# Side-chain swaps in a minibinder against a DUF4440 domain-containing protein

The target was a bacterial DUF4440 domain-containing protein.

Target sequence: MFRKILVFILLSLKCFAQTPSDENAIRQVLAEQNKRWNLGDIPGFMAYYHHSQDLKFISKNGITQGWDATLARYHSAYPNQEAMGQLKFDILEVEVTASKTAWVIGKWHLTRPKLGDIGGHFTLLLKKVKGQWLIFRDHTS

Starting binder: NNGGGLSDEQEEDRQAQLRPRTNYLRALIIFLKAALKDPKATGAQIRKLRRQIRDAIAEIRALKAQ

Here is the predicted structure of the unmutated complex.
Amino acid sequence: MFRKILVFILLSLKCFAQTPSDENAIRQVLAEQNKRWNLGDIPGFMAYYHHSQDLKFISKNGITQGWDATLARYHSAYPNQEAMGQLKFDILEVEVTASKTAWVIGKWHLTRPKLGDIGGHFTLLLKKVKGQWLIFRDHTS
Amino acid sequence: NNGGGLSDEQEEDRQAQLRPRTNYLRALIIFLKAALKDPKATGAQIRKLRRQIRDAIAEIRALKAQ
């Protein structure tokens, strides 16, 4: 009786552990963003942000509200490949907090031979929308 | 199977693939509109954006036809 209950509890925990599949999908979103940035493709980088006015991008310069404004901010801040540099993400934590929500902590680094390197940390809130993980909150320092 | 229907899992995967591609298309259209108003934008830049938009539309249509 007790051994069967313990095995059932472990199987239930494994059933709740969709985390490896969801974590891999989230890591693939970030890897694809990194790749699109390094191709000079800001539109491709922005594809993984949720297209709504509920999106918030937070940095030292304040809060940018909405997808259109965030796209415009990236377009203005990175007008050419020299400014974009080569991006490397270092993903420190991925935590699936519910079946459709997740938290990410990472570091970013831009290698820019002429302009000098910059980098920092970010935190992301993601939600799974019709099977796709999308960024709703981005706090980048 | 009658040779065309998607399972629930296949339909969820199709919708997941569509969403970032739709966002990509929207961003490309915004960039094209900005380039058309920008006197510094080159014809080559505009032609590239139009090609990318055409390809994105074709990919979205192909996914919807599955």

All structures and effects on binding described here were predicted by computer, and none was measured.

## 1. Tyr24 to Ser

The first candidate changed binder Tyr24, which lay against target Pro43 and Gly44, to Ser. Against the starting design, which served as the running best, it was predicted to bind more weakly.

No reliable bound arrangement emerged for the variant. Serine was probably too short and polar to cover the proline and glycine surface as the aromatic ring had.

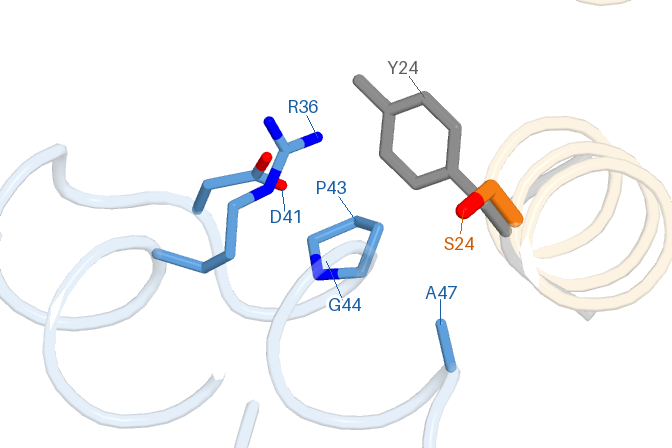
Tyr24 to Ser, overlaid on the earlier design's pose, with the old side chain in gray, the new one in orange, and target Arg36, Asp41, Pro43, Gly44 and Ala47 in blue. Each close-up shows one of several predicted models, with close polar atoms joined by dashes; only those that persist from model to model count as bonds in the text.

## 2. Ala16 to Glu

Binder Ala16, which rested on target Gly131 and Gln132, was swapped for Glu. The prediction pointed to a probable loss of affinity relative to the running best.

The modelled complex was too uncertain to show where the glutamate went. One possibility is that its negative charge was poorly accommodated so near the backbone carbonyls of this stretch of the target.

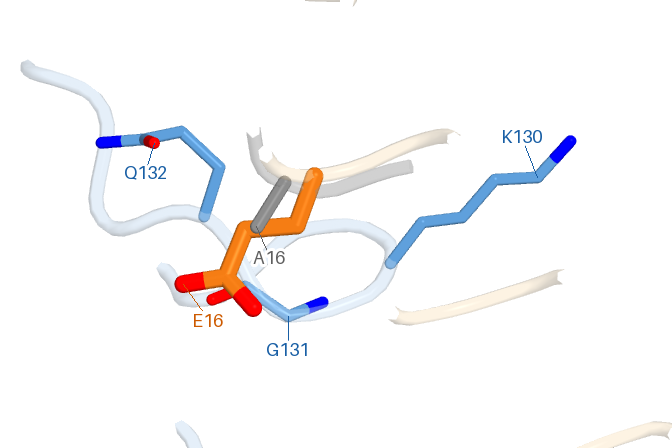
Ala16 to Glu, shown with target Lys130, Gly131 and Gln132.

## 3. Phe31 to Gln

This candidate put Gln in place of binder Phe31, whose ring touched Ile42, Pro43, Leu71 and His75 on the target's helices. Predicted binding was diminished compared with the running best.

The variant could not be placed on the target with confidence. A polar amide was likely a poor substitute for a phenyl ring on such a largely hydrophobic patch.

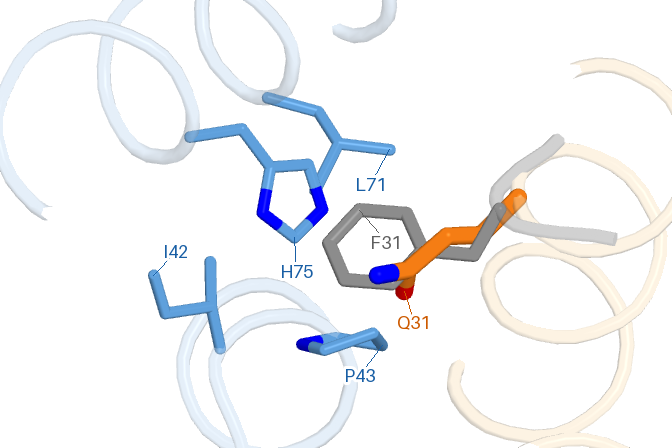
Phe31 to Gln among target Ile42, Pro43, Leu71 and His75.

## 4. Phe31 to Ile

Binder Phe31, in the same patch of target Ile42, Pro43, Leu71 and His75, was next changed to Ile. With the running best as the baseline, the swap lowered computed affinity.

There was no dependable structure from which to read new contacts. Isoleucine is nonpolar but shorter and branched, which suggested that the site depended on the ring's reach or flat shape as well as its hydrophobicity.

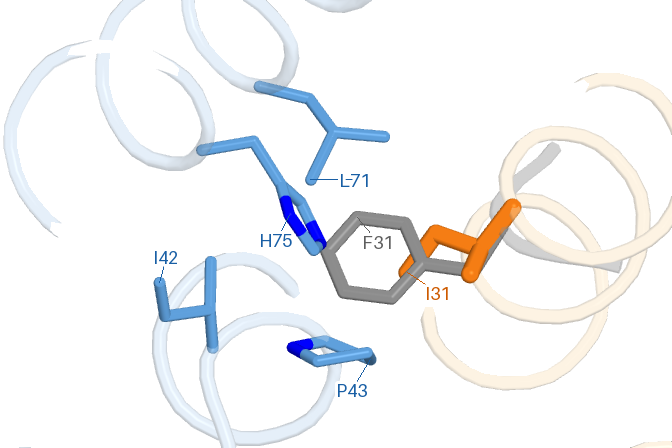
Phe31 to Ile, with target Ile42, Pro43, Leu71 and His75 drawn.

## 5. Leu28 to Ala

Binder Leu28, whose contact was with target Pro43, was changed to Ala. Set beside the running best, this variant was expected to bind less tightly.

Its position on the target remained unresolved. A methyl group probably could not reach Pro43, leaving part of the proline ring uncovered.

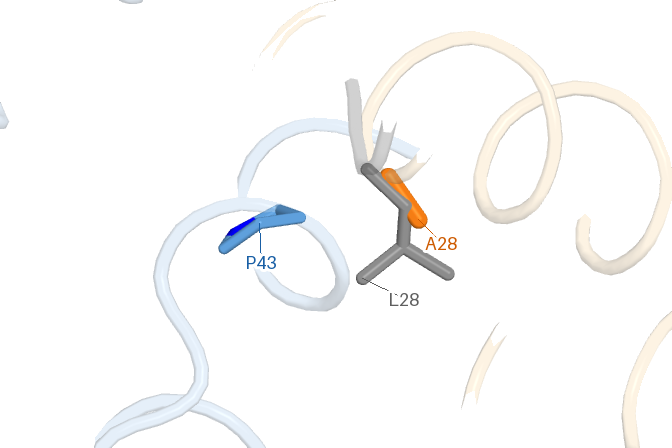
Leu28 to Ala next to target Pro43.

## 6. Arg26 to Lys

Binder Arg26, which leaned on His51 in a target loop, became Lys. The modelling indicated probably no real difference in affinity, and the starting design remained the running best.

Lys26 still touched His51, and binder Asn23 picked up a contact with that histidine too. One long, positively charged side chain apparently stood in for the other.

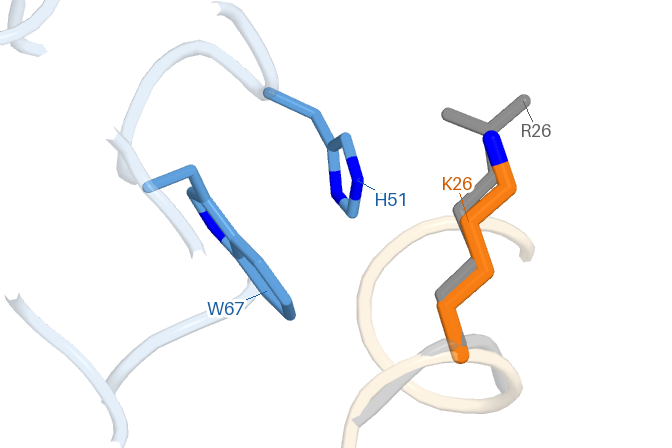
Arg26 to Lys beside target His51 and Trp67.

## 7. Pro20 to Val

Binder Pro20, which sat in the first helix and touched target Ala47, Tyr48 and Gln132, was swapped for Val. Predicted binding was greatly enhanced, and this candidate became the running best, carrying Val20 forward.

Val20 kept the contacts with Tyr48 and Gln132 but not the one with Ala47, so its contacts alone did not explain the gain. The likelier cause lay in the backbone. Proline lacks the amide hydrogen needed for helical hydrogen bonding, and replacing it may have steadied the binding helix while keeping a compact nonpolar group at the interface.

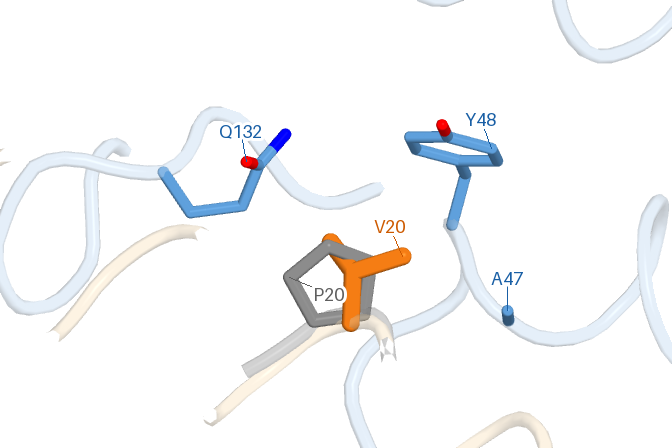
Pro20 to Val, shown with target Ala47, Tyr48 and Gln132.

## 8. Glu12 to Lys

Binder Glu12, which met target Gly131 at one end of the interface, was changed to Lys. Relative to the new running best, the swap sharply lowered predicted affinity.

Lys12 lost the Gly131 contact and only grazed target Lys130. The reversal brought two positive side chains near each other, so repulsion was a plausible cause.

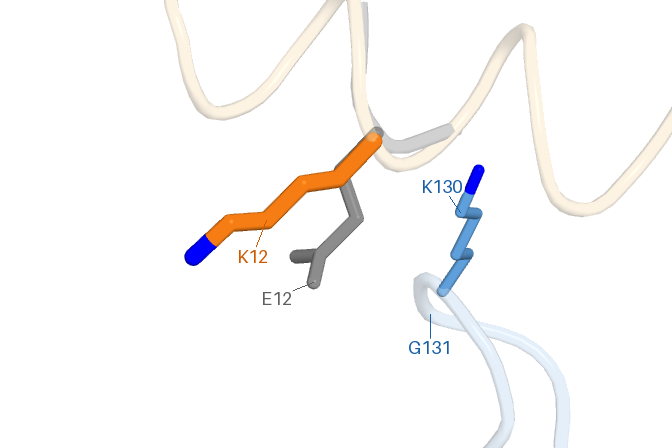
Glu12 to Lys near target Lys130 and Gly131.

## 9. Leu28 to Tyr

Tyr replaced binder Leu28, which had rested against target Pro43. Compared with the running best, the variant was predicted to bind far more weakly.

The calculation gave no trustworthy binding geometry. Since alanine had also fared worse here, the position seemed to suit a medium-sized aliphatic group, with tyrosine perhaps too bulky or rigid.

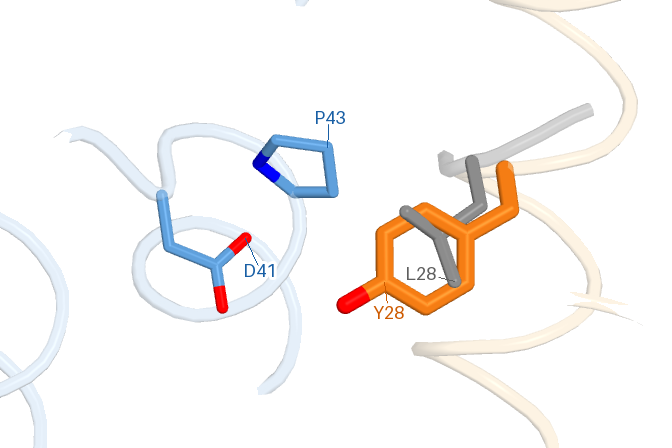
Leu28 to Tyr alongside target Asp41 and Pro43.

## 10. Ala27 to Tyr

Binder Ala27, in contact with target Pro43, Trp67 and Leu71, was swapped for Tyr. The computed result read as a large probable loss of affinity against the running best.

No well-defined complex was obtained. Alanine's methyl group already reached the target, so a large ring likely had no room and kept the helix from seating.

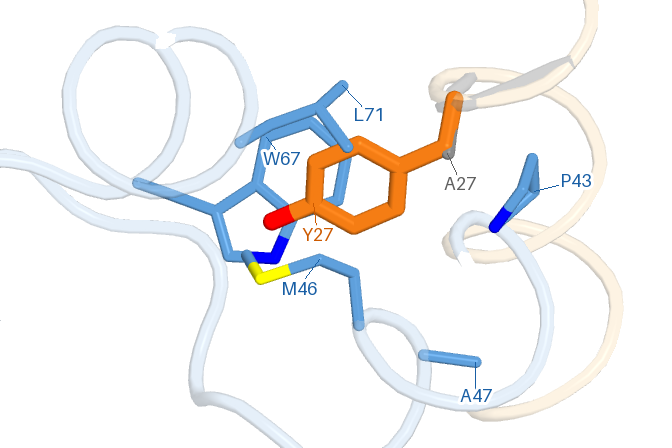
Ala27 to Tyr, overlaid on the earlier design's pose, with target Pro43, Met46, Ala47, Trp67 and Leu71.

## 11. Phe31 to Met

This candidate changed binder Phe31, which spanned target Ile42, Pro43, Leu71 and His75, to Met. Modelled binding was greatly diminished from that of the running best.

Met31 touched Pro43 and His75 but missed Ile42 and Leu71. Elsewhere, binder Tyr24 lost a hydrogen bond it had made to target Arg36 in the running best. The slender, flexible methionine probably could not fill the patch as a broad ring did.

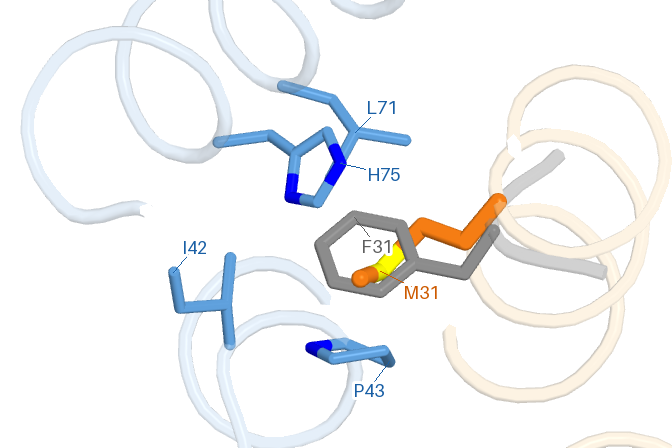
Phe31 to Met among target Ile42, Pro43, Leu71 and His75.

## 12. Phe31 to Val

Val took the place of binder Phe31, the partner of target Ile42, Pro43, Leu71 and His75. Taking the running best as the baseline, this lowered expected affinity by a wide margin.

Val31 retained only the His75 contact, apparently being too short to reach the hydrophobic residues. Together with the Gln, Ile and Met variants, it suggested that the size and shape of phenylalanine mattered here.

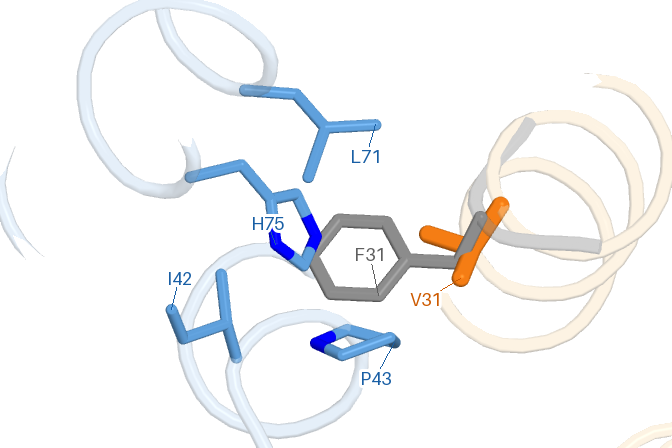
Phe31 to Val, shown with target Ile42, Pro43, Leu71 and His75.

## 13. Arg26 to Ser

Binder Arg26, which touched both His51 and Trp67 of the target in the running best, was changed to Ser. Of the two designs, the variant was predicted to be the weaker binder.

Ser26 kept Trp67 but lost His51, while binder Asn23 gained packing and a hydrogen bond with that histidine. These gains apparently did not compensate. Given that lysine had been tolerated, length, positive charge or both seemed useful at position 26.

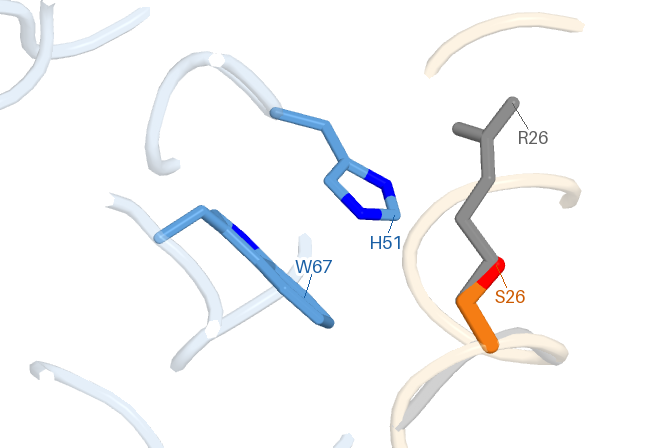
Arg26 to Ser beside target His51 and Trp67.

## 14. Arg19 to Val

Binder Arg19 lay on target Val129 and Leu134, close to the similarly charged target Lys130, and was swapped for Val. The prediction indicated a probable gain in affinity. This candidate became the running best, carrying both Val19 and Val20 forward.

Val19 nestled against Lys130, Gln132 and Leu134, and the backbone of binder Ala16 formed a hydrogen bond with that of Lys130. Binder Tyr24 lost its hydrogen bonds to target Arg36 and Asp41. Relief of charge repulsion may have let this part of the helix settle against the target, outweighing those losses.

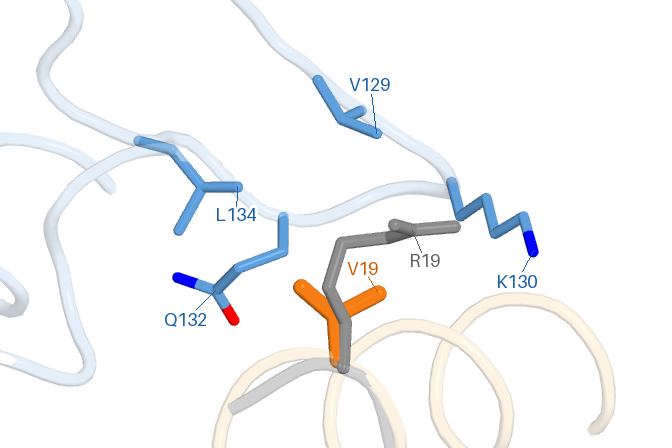
Arg19 to Val, with target Val129, Lys130, Gln132 and Leu134 drawn.

## 15. Asp55 to Glu

Asp55, on the binder's second helix and without any lasting target contact, was changed to Glu. Predicted binding was preserved at about the level of the running best, and the swap was not kept.

Glu55 did not engage the target either. Lengthening an acidic side chain outside the interface presumably changed little.

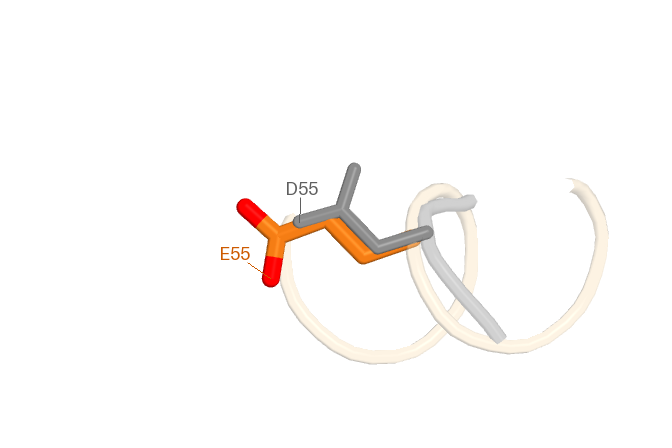
Asp55 to Glu, with no target residue near enough to be drawn.

## 16. Ala16 to Tyr

Binder Ala16, which touched target Gly131 and Gln132 and shared a backbone hydrogen bond with target Lys130, was swapped for Tyr. Against the running best, this steeply lowered computed affinity.

Tyr16 kept only the Gln132 contact, and binder Val19 lost its own contact with that glutamine. The stiff, bulky ring may have wedged the helix away from this part of the target.

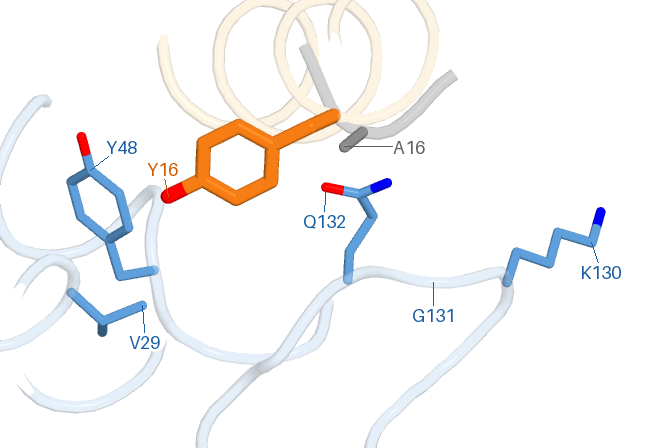
Ala16 to Tyr, shown with target Val29, Tyr48, Lys130, Gly131 and Gln132.

## 17. Gln10 to Glu

Gln10, early in the binder's first helix, had no persistent contact with the target and was changed to Glu. The variant and the running best were predicted to bind about equally, so Gln10 stayed.

Glu10 likewise found no stable partner. The added charge probably lay too far from the target to matter.

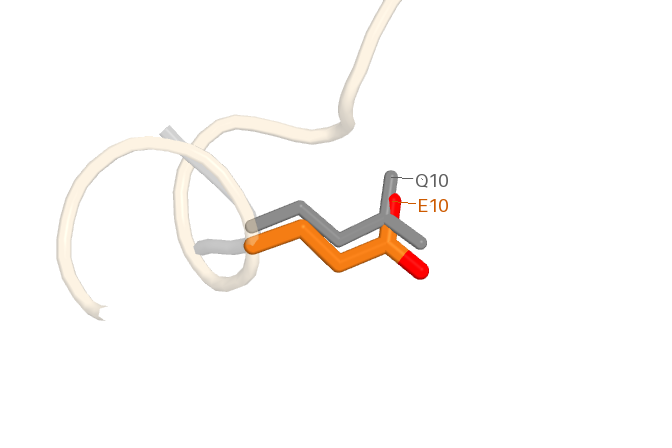
Gln10 to Glu, with no target residue within drawing range.

## 18. Ala16 to Arg

Arg replaced binder Ala16, which sat on target Gly131 and Gln132 with its backbone hydrogen-bonded to target Lys130. The modelling suggested no real difference in affinity, and the running best was retained.

Arg16 kept both packing contacts, although the backbone hydrogen bond disappeared and binder Glu12 no longer touched Gly131. Size alone therefore seemed not to govern this position. Flexible arginine could perhaps bend toward solvent where tyrosine could not, and it lacked glutamate's negative charge. The contacts did not explain why a positive charge was tolerated so near Lys130.

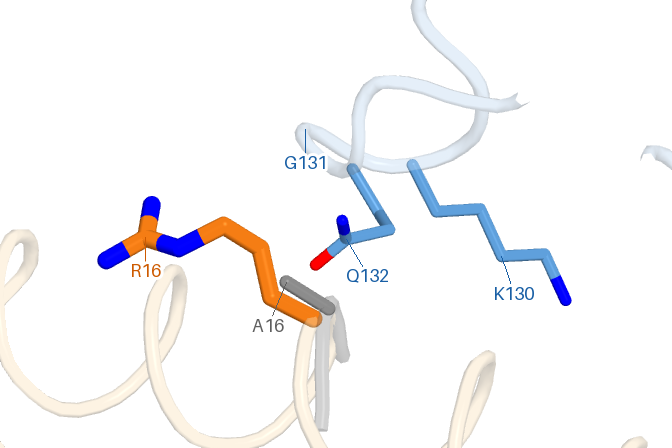
Ala16 to Arg next to target Lys130, Gly131 and Gln132.

## The best design

Candidate 14, combining Pro20 to Val with Arg19 to Val, was the best overall. It ranked far above the starting design in predicted binding, and its interface was modelled with confidence.

Final binder: NNGGGLSDEQEEDRQAQLVVRTNYLRALIIFLKAALKDPKATGAQIRKLRRQIRDAIAEIRALKAQ

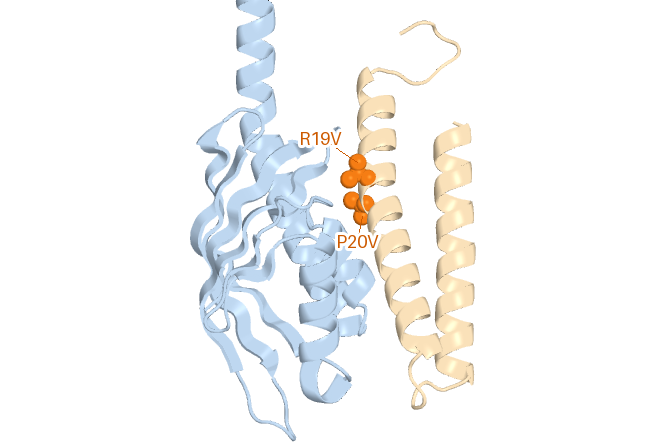
The whole final complex, with the target in pale blue, the binder in pale orange and the side chains that differ from the start as orange spheres.

## What this target wants from a binder

The predictions favored a single binding helix with closely fitted side chains around target Pro43 and Leu71. On the binder, that meant aromatic rings at Tyr24 and Phe31, a small residue at Ala27 and a medium aliphatic one at Leu28. Binder Ile30 also touched Leu71, and binder Asn23 hydrogen-bonded to the backbone of target Ala47 and Tyr49, but neither was varied. Beside target His51, a long basic residue at position 26, Arg or Lys, was preferred.

Toward target Tyr48, Lys130, Gln132 and Leu134, the predictions favored compact nonpolar valines at binder positions 19 and 20. They also preferred Glu to Lys at position 12 and accepted Ala or Arg at 16.

The modelled results argued against proline at binder position 20, positive charge at 12 or 19, and glutamate at 16. They also disfavored a bulky tyrosine at 16, 27 or 28, short side chains at 24, 26 or 28, and every non-aromatic replacement tried at 31. Modest swaps outside the interface, at positions 10 and 55, made little predicted difference.